Nanobody mutations against a 4Fe-4S dicluster protein

The target is a 4Fe-4S dicluster domain-containing protein from Eubacteriales.

Target sequence: MKLISPDTTKCVKCYACTEVCPMKVIGISASGFPEPKSYAYRLCINCGYCVDICVFDALHHKVRKQRSSDPGAAIRRYEEMKKKRKSEQEIK

Starting nanobody, numbered sequentially along the chain: QLQLVESGGGLVQAGGSMRLSCAASRNIDNYAWGWHRQAPGKQRELVAKIEDDNTYYADSVKGRFTISRDNTKNTVYLQMNSLKVEDTAVYYCAAVDYDTRYGYWGQGTQVTVSS

Modelled complex:
Amino acid sequence: MKLISPDTTKCVKCYACTEVCPMKVIGISASGFPEPKSYAYRLCINCGYCVDICVFDALHHKVRKQRSSDPGAAIRRYEEMKKKRKSEQEIK
Amino acid sequence: QLQLVESGGGLVQAGGSMRLSCAASRNIDNYAWGWHRQAPGKQRELVAKIEDDNTYYADSVKGRFTISRDNTKNTVYLQMNSLKVEDTAVYYCAAVDYDTRYGYWGQGTQVTVSS
Repeated sequence: MKLISPDTTKCVKCYACTEVCPMKVIGISASGFPEPKSYAYRLCINCGYCVDICVFDALHHKVRKQRSSDPGAAIRRYEEMKKKRKSEQEIK
Repeated sequence: QLQLVESGGGLVQAGGSMRLSCAASRNIDNYAWGWHRQAPGKQRELVAKIEDDNTYYADSVKGRFTISRDNTKNTVYLQMNSLKVEDTAVYYCAAVDYDTRYGYWGQGTQVTVSS
């Protein structure tokens, strides 16, 4: 039923999936696991980056059911976001 | 940048045992660790994960494989017992840094189980 559901036995709560999401529709539950925000189903573009970036294959997406055999786009996006955060910190 | 180097793979007869090692290039106190494998023509799958004292094993390897780590050597192990031909794959070590949220992968080591 949920757009995003974690396998809590595999998930390590690293939160890379929340950072890589281009629409920022993945939040954190009271238990500390990733969960869809209330508006996520409306705004999600089904890119699958959240599934693809998860090193431990813990995140299940209603539409993107399998990790891509080529997760390169998700990795490139995640690395670009890390660069932007690092550069902004250095400017301060 | 963290580098992961797998070792210990090779050829082994069915029923045999093998231990894989994954050595990290630097101090890694804040990581979760895992082993994946990819057989020819199949998708990569997680076979074992260790996070502090918590472990995960895929059903296909449960009871036969054991993941462990030595924090003083920054090395993670995968002990594989009662090996089967279907365990033949390239095995990859993986880690996630909790502070930076970066995931890291090794280059892989081949395990071949002959009958």

The structures and binding effects reported here, however plausible, are computed predictions rather than measurements.

Mutant 1 is N54E+V96F, and its predicted engagement with the target fades relative to the starting design. Binder V96, in CDR3, sits against a nonpolar patch of target C14, V55 and F56, while N54, in CDR2, has no lasting contact. The mutant cannot be placed reliably, so the effects of the larger ring and the new charge stay unresolved. The starting design remains the current lead.

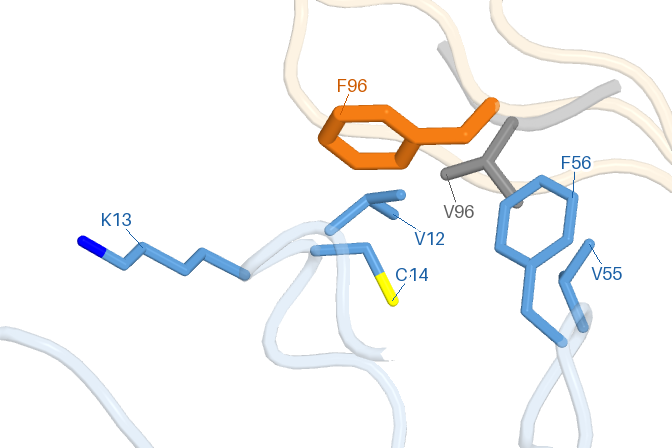
V96F near target V12, K13, C14, V55 and F56, with the old side chain gray, the new one orange and target residues blue. Throughout, dashed lines are the polar contacts of just the one model drawn; the text follows the consensus of the predictions, so the two can differ.

Mutant 2 is A32M+Y102E, and its modelled interaction with the target suffers. Binder A32, in CDR1, fits against target V12 and F56, and binder Y102 lies on the helical target residues Y78, E79 and K82. No dependable pose emerges. Methionine may crowd the first site, or glutamate may be repelled by target E79.

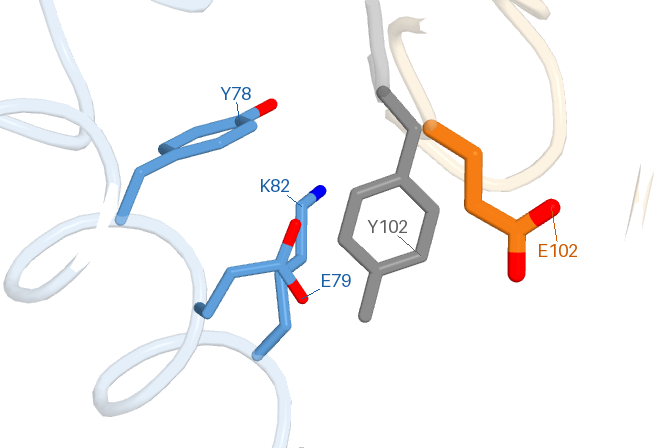
Y102E, overlaid on the earlier design's pose, beside target Y78, E79 and K82.

Mutant 3 introduces A95V+V96F+R101W+G103P, which increases predicted affinity. Binder R101 gives up a salt bridge to target E19, but W101 hydrogen bonds to the backbone of target C14 and, through its own backbone, to target Y78 and K82. Binder P103 rests on target V55 and Y78, where glycine only grazed V55. Binder F96 keeps target C14 and F56, and V95 brushes target V55. Added packing and a stiffer CDR3 may outweigh a new like-charge approach of binder R44 to target R67. All four mutations carry forward as the current lead.

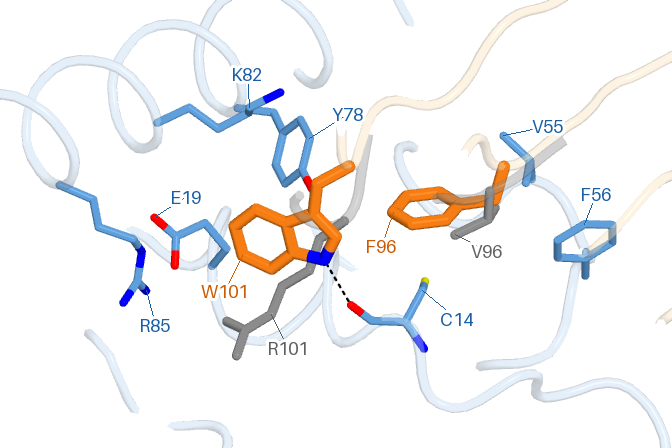
R101W and V96F among target C14, E19, V55, F56, Y78, K82 and R85.

Mutant 4, K49G+Y56Q+W101R, has an estimated affinity far below the current lead's, and no settled pose. In the lead, binder K49 hydrogen bonds to the backbone of target T9 and K10 and lies along K10, V12 and F56, while binder Y56 covers target T9 and K10. Glycine removes the lysine's whole side chain and glutamine lacks the ring, so losing this CDR2 foothold is a plausible cause.

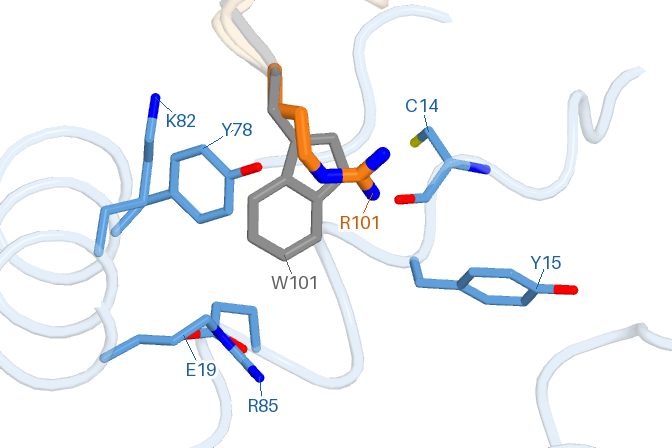
W101R, superposed on the earlier design's pose, with target C14, Y15, E19, Y78, K82 and R85.

Mutant 5 is E51I+Y56E+W101Y, and its engagement is expected to fade sharply. The mutations alter the binder's contacts with target V12, with T9 and K10, and with C14, respectively. Isoleucine by a valine and glutamate by a lysine look complementary, yet no credible complex forms to show either pairing.

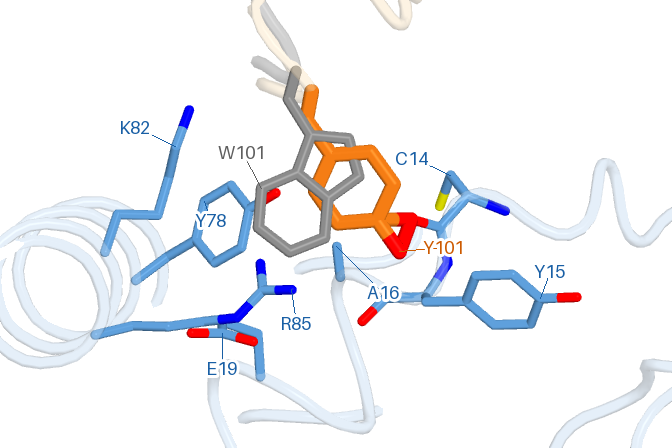
W101Y with target C14, Y15, A16, E19, Y78, K82 and R85.

Mutant 6 is F96L+W101R+Y102L+P103G, and its computed interaction is essentially unaffected. Binder L96 keeps target C14 and F56. Binder R101 bonds to the target C14 backbone, regains the E19 salt bridge and lies against Y15, A16 and Y78. Binder L102 trades a hydrogen bond to target E79 for packing against Y78, while G103 loses most of the proline's contact. Elsewhere, binder Y98 and W105 pick up target V12 and R67, respectively. Gains seem to offset losses, and the current lead stays.

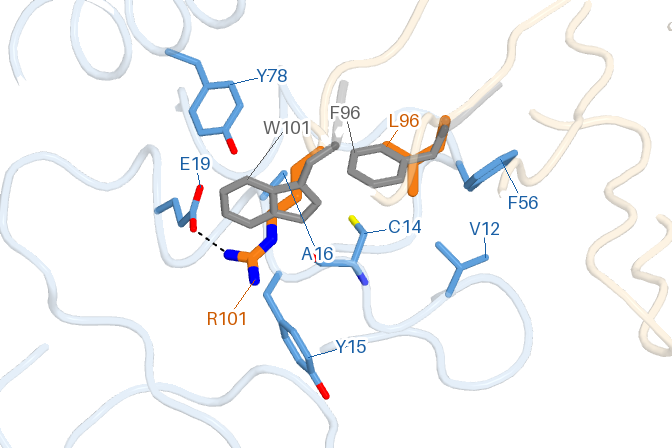
W101R and F96L with target V12, C14, Y15, A16, E19, F56 and Y78.

Mutant 7 introduces A32M+W101Y, which greatly decreases predicted affinity. The lead's A32 sits on target F56, where a long side chain may not fit. Tyrosine at binder 101 places its donor differently from tryptophan and may miss the target C14 backbone. With the mutant's placement uncertain, neither idea can be checked.

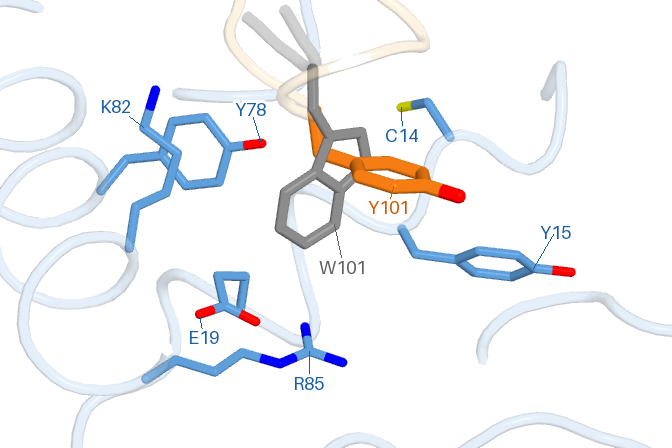
W101Y beside target C14, Y15, E19, Y78, K82 and R85.

Mutant 8, Y56Q+P103G, is estimated to bind much more weakly than the current lead and finds no clear pose. It removes the binder's aromatic ring from target T9 and K10 and its proline from target V55 and Y78. Glycine at 103 is tolerated in mutant 6, which casts suspicion on Y56Q, although the surrounding loop differs.

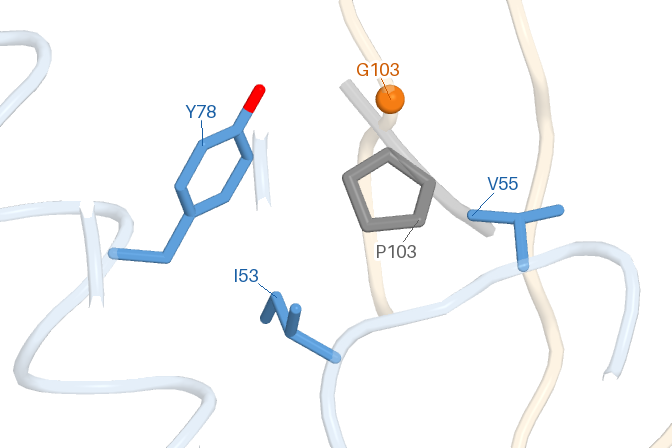
P103G near target I53, V55 and Y78.

Mutant 9 is E51R+W101Y+Y102K+P103V, and its predicted engagement falls steeply. Binder E51 normally touches target V12, and binder Y102 hydrogen bonds to target E79. Lysine could in principle pair with that glutamate, but no trustworthy structure supports this. Replacing three consecutive CDR3 residues may disturb the loop's fit against the target helix.

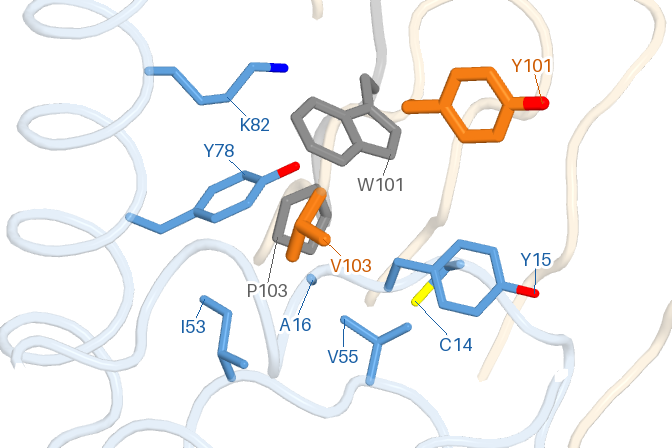
W101Y and P103V with target C14, Y15, A16, I53, V55, Y78 and K82.

Mutant 10 is K49R+Y56I, and the modelled interaction suffers badly, leaving the pose undefined. Arginine keeps the charge of binder K49, but its broad, flat tip may not reproduce the bonds to the target T9 and K10 backbone. Branched isoleucine may equally be a poor substitute for a ring lying along target K10. Conserving charge and hydrophobic character is not enough here.

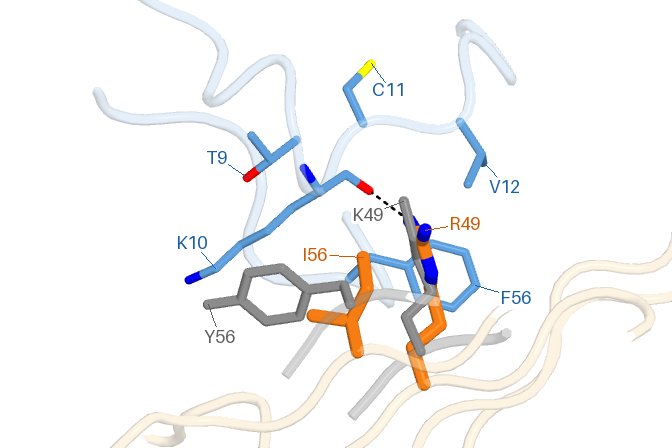
K49R and Y56I against target T9, K10, C11, V12 and F56.

Mutant 11 introduces A94E+F96V+Y98F, which strongly lowers computed affinity. The lead's Y98 hydrogen bonds to the target V12 backbone, and phenylalanine lacks its hydroxyl. Binder A94 lies just within reach of target V55, an unpromising place for a charge, and valine at 96 offers target C14 and F56 less surface. No reliable pose separates these possible costs.

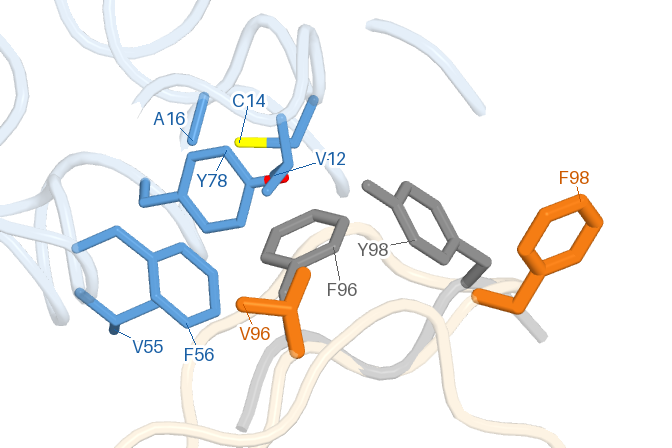
Y98F and F96V, overlaid on the earlier design's pose, with target V12, C14, A16, V55, F56 and Y78.

Mutant 12, F96A+W101R+P103G, has an estimated affinity lower than the current lead's. Binder A96 still reaches target C14 and F56, and R101 pairs with target E19 but lacks the C14 backbone bond. Binder G103 only skims target V55. New contacts from binder Y98 to target V12 and from the binder T100 backbone to target Y78 do not make up the difference. Comparison with mutant 6 suggests that bulk at 96 helps, though position 102 also differs.

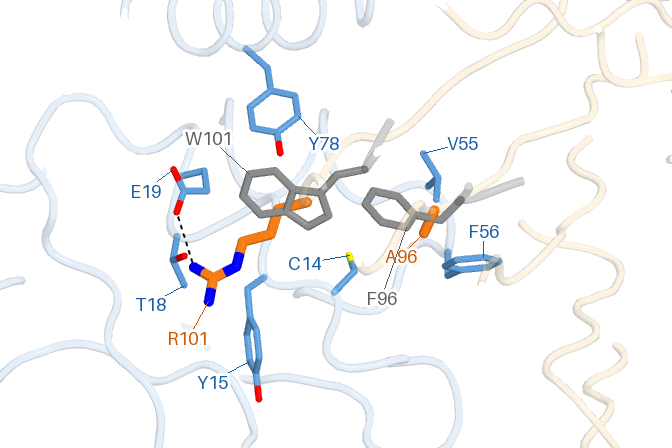
W101R and F96A with target C14, Y15, T18, E19, V55, F56 and Y78.

Mutant 13 is A32F+W101Y, and its engagement is predicted to weaken greatly. A ring at binder 32 might stack on target F56, but alanine already reaches that residue, so crowding seems likelier. As in mutant 7, the complex is ill defined, and losing binder W101 could also account for the drop.

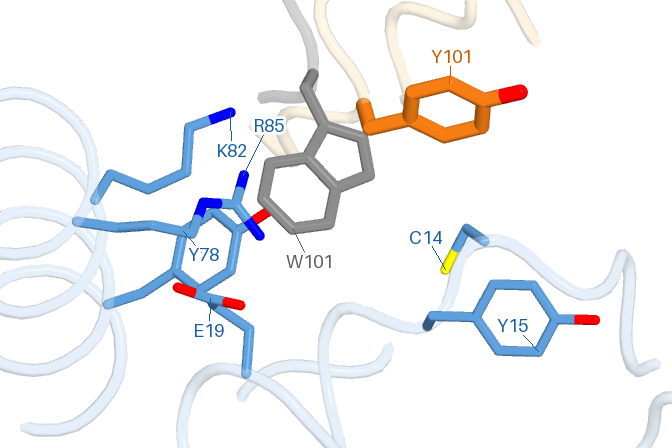
W101Y among target C14, Y15, E19, Y78, K82 and R85.

Mutant 14 is Y98L+T100N+Y102A, and the predicted interaction benefits. Binder L98 stays on target C14 without the bond to V12, and N100 retains a backbone hydrogen bond to target K82. Binder A102 gives up the bond to target E79 and hardly meets the helix. Meanwhile binder F96 gains target A16, and binder W105 gains target P71. Smaller side chains may let their neighbours settle closer. All three mutations join the current lead.

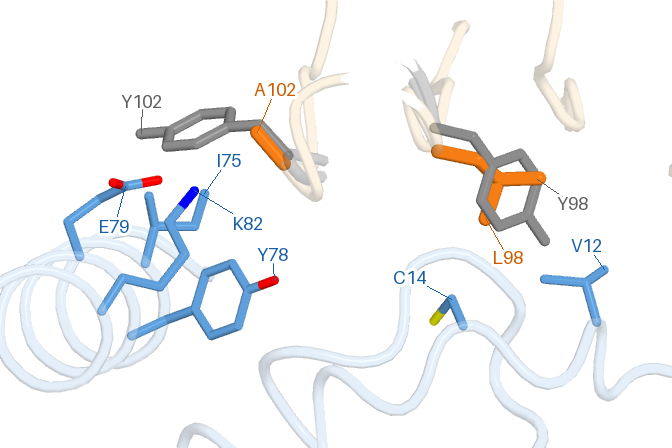
Y102A and Y98L with target V12, C14, I75, Y78, E79 and K82.

Mutant 15 introduces V95T+A102V, which sharply decreases modelled affinity. Binder T95 grazes target V55 as valine did, and V102 now presses on target K82. Binder Y31 gains packing and a hydrogen bond at target V12, and P103 reaches target I53, but binder F96 loses target F56. The loop may have shifted, exchanging a central aromatic contact for less useful ones.

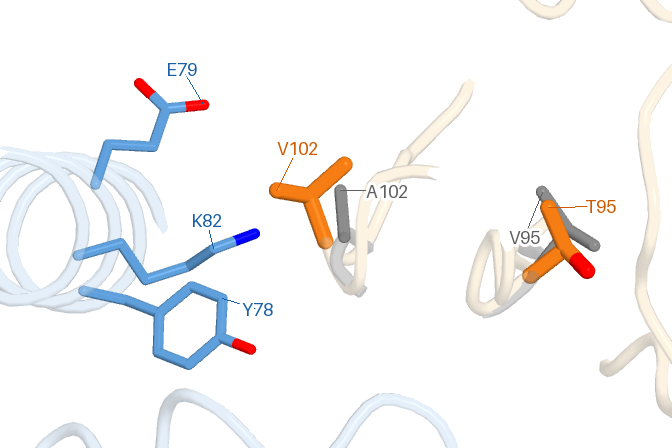
A102V and V95T, shown with target Y78, E79 and K82.

Mutant 16, K49M+Y56D+P103F, has an estimated affinity far lower than the current lead's, with no convincing placement. Methionine resembles the stem of binder K49 but cannot donate its hydrogen bonds to the target T9 and K10 backbone. Aspartate removes the ring from target K10, and phenylalanine gives up proline's rigidity beside target Y78. Any of these could contribute.

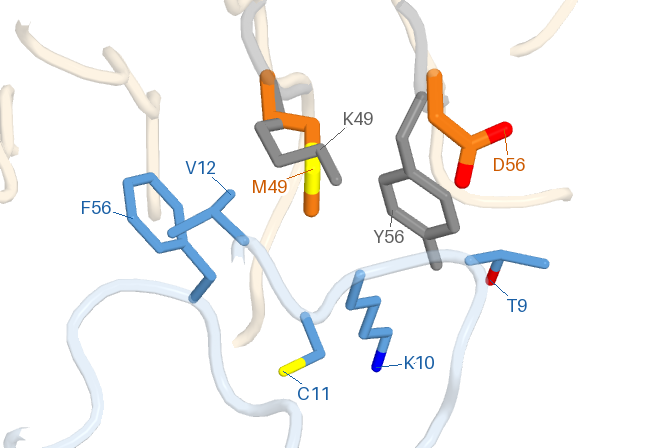
K49M and Y56D, superposed on the earlier design's pose, with target T9, K10, C11, V12 and F56.

Mutant 17 is E51D+N100D, and its predicted engagement intensifies. The shorter binder D51 almost withdraws from target V12, while D100 keeps the backbone hydrogen bond to target K82. The contacts do not explain the gain. A negative charge near the lysine- and arginine-rich target helix may help, though no salt bridge appears. Both mutations enter the current lead.

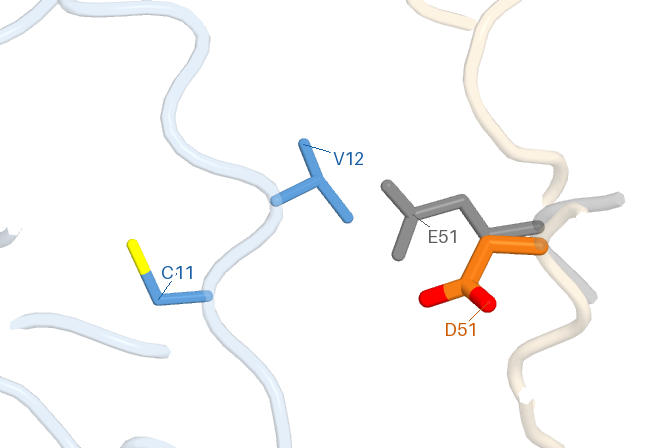
E51D beside target C11 and V12.

Mutant 18 is Y31V+F96L+W101Y, and the computed interaction suffers heavily. Binder position 31 has no stable contact either way. Binder L96 keeps target F56 but exchanges C14 and A16 for V55. Binder Y101 touches target C14 and keeps its backbone bond to Y78, yet loses the hydrogen bonds to C14 and K82 and the packing against E19 and K82. Since leucine is tolerated in mutant 6, W101Y is the likelier cause.

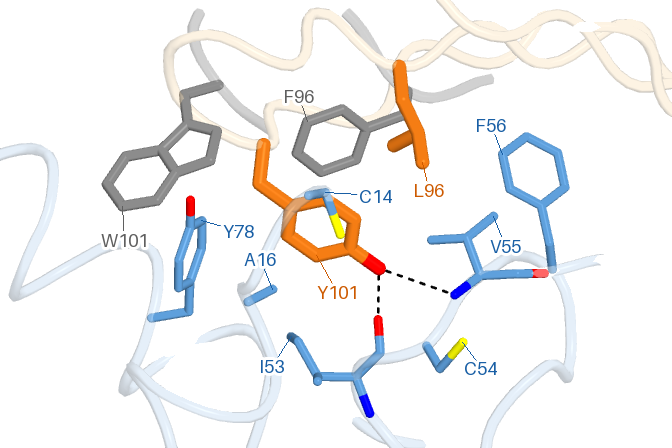
W101Y and F96L with target C14, A16, I53, C54, V55, F56 and Y78.

The best design overall is mutant 17, which differs from the start by E51D+A95V+V96F+Y98L+T100D+R101W+Y102A+G103P. It is predicted to bind far better than the starting nanobody, through a confidently modelled interface.

Final sequence: QLQLVESGGGLVQAGGSMRLSCAASRNIDNYAWGWHRQAPGKQRELVAKIDDDNTYYADSVKGRFTISRDNTKNTVYLQMNSLKVEDTAVYYCAVFDLDDWAPYWGQGTQVTVSS

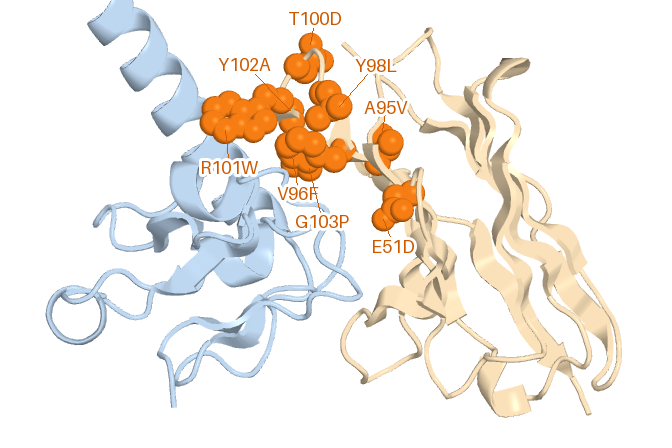
The whole final complex, with the target pale blue, the binder pale orange and side chains that differ from the start as orange spheres.

No mutation is tested alone, so preferences at individual positions are inferences. Along target T9 to V12, the predictions favor binder K49 as a donor to the backbone, with aromatic Y56 lying on target K10. At the nonpolar patch of target C14, A16, V55 and F56, they favor a large hydrophobic residue at binder 96, phenylalanine in the best design, with small A32 and A94. The framework adds support: binder H36 bonds to the target V55 backbone, W105 covers target V55 and P71, and binder Q43, R44 and L46 hydrogen bond to target R67, S69 and D57, respectively.

Toward target Y78 and K82, the predictions favor binder W101, which also bonds to the target C14 backbone, flanked by acidic D100, small A102 and rigid P103. Arginine at 101 can serve in a suitable loop by pairing with target E19. They disfavor designs that replace binder K49 or Y56, enlarge position 32, put a charge at 94 or 102, carry tyrosine at 101, or pull binder F96 away from target F56.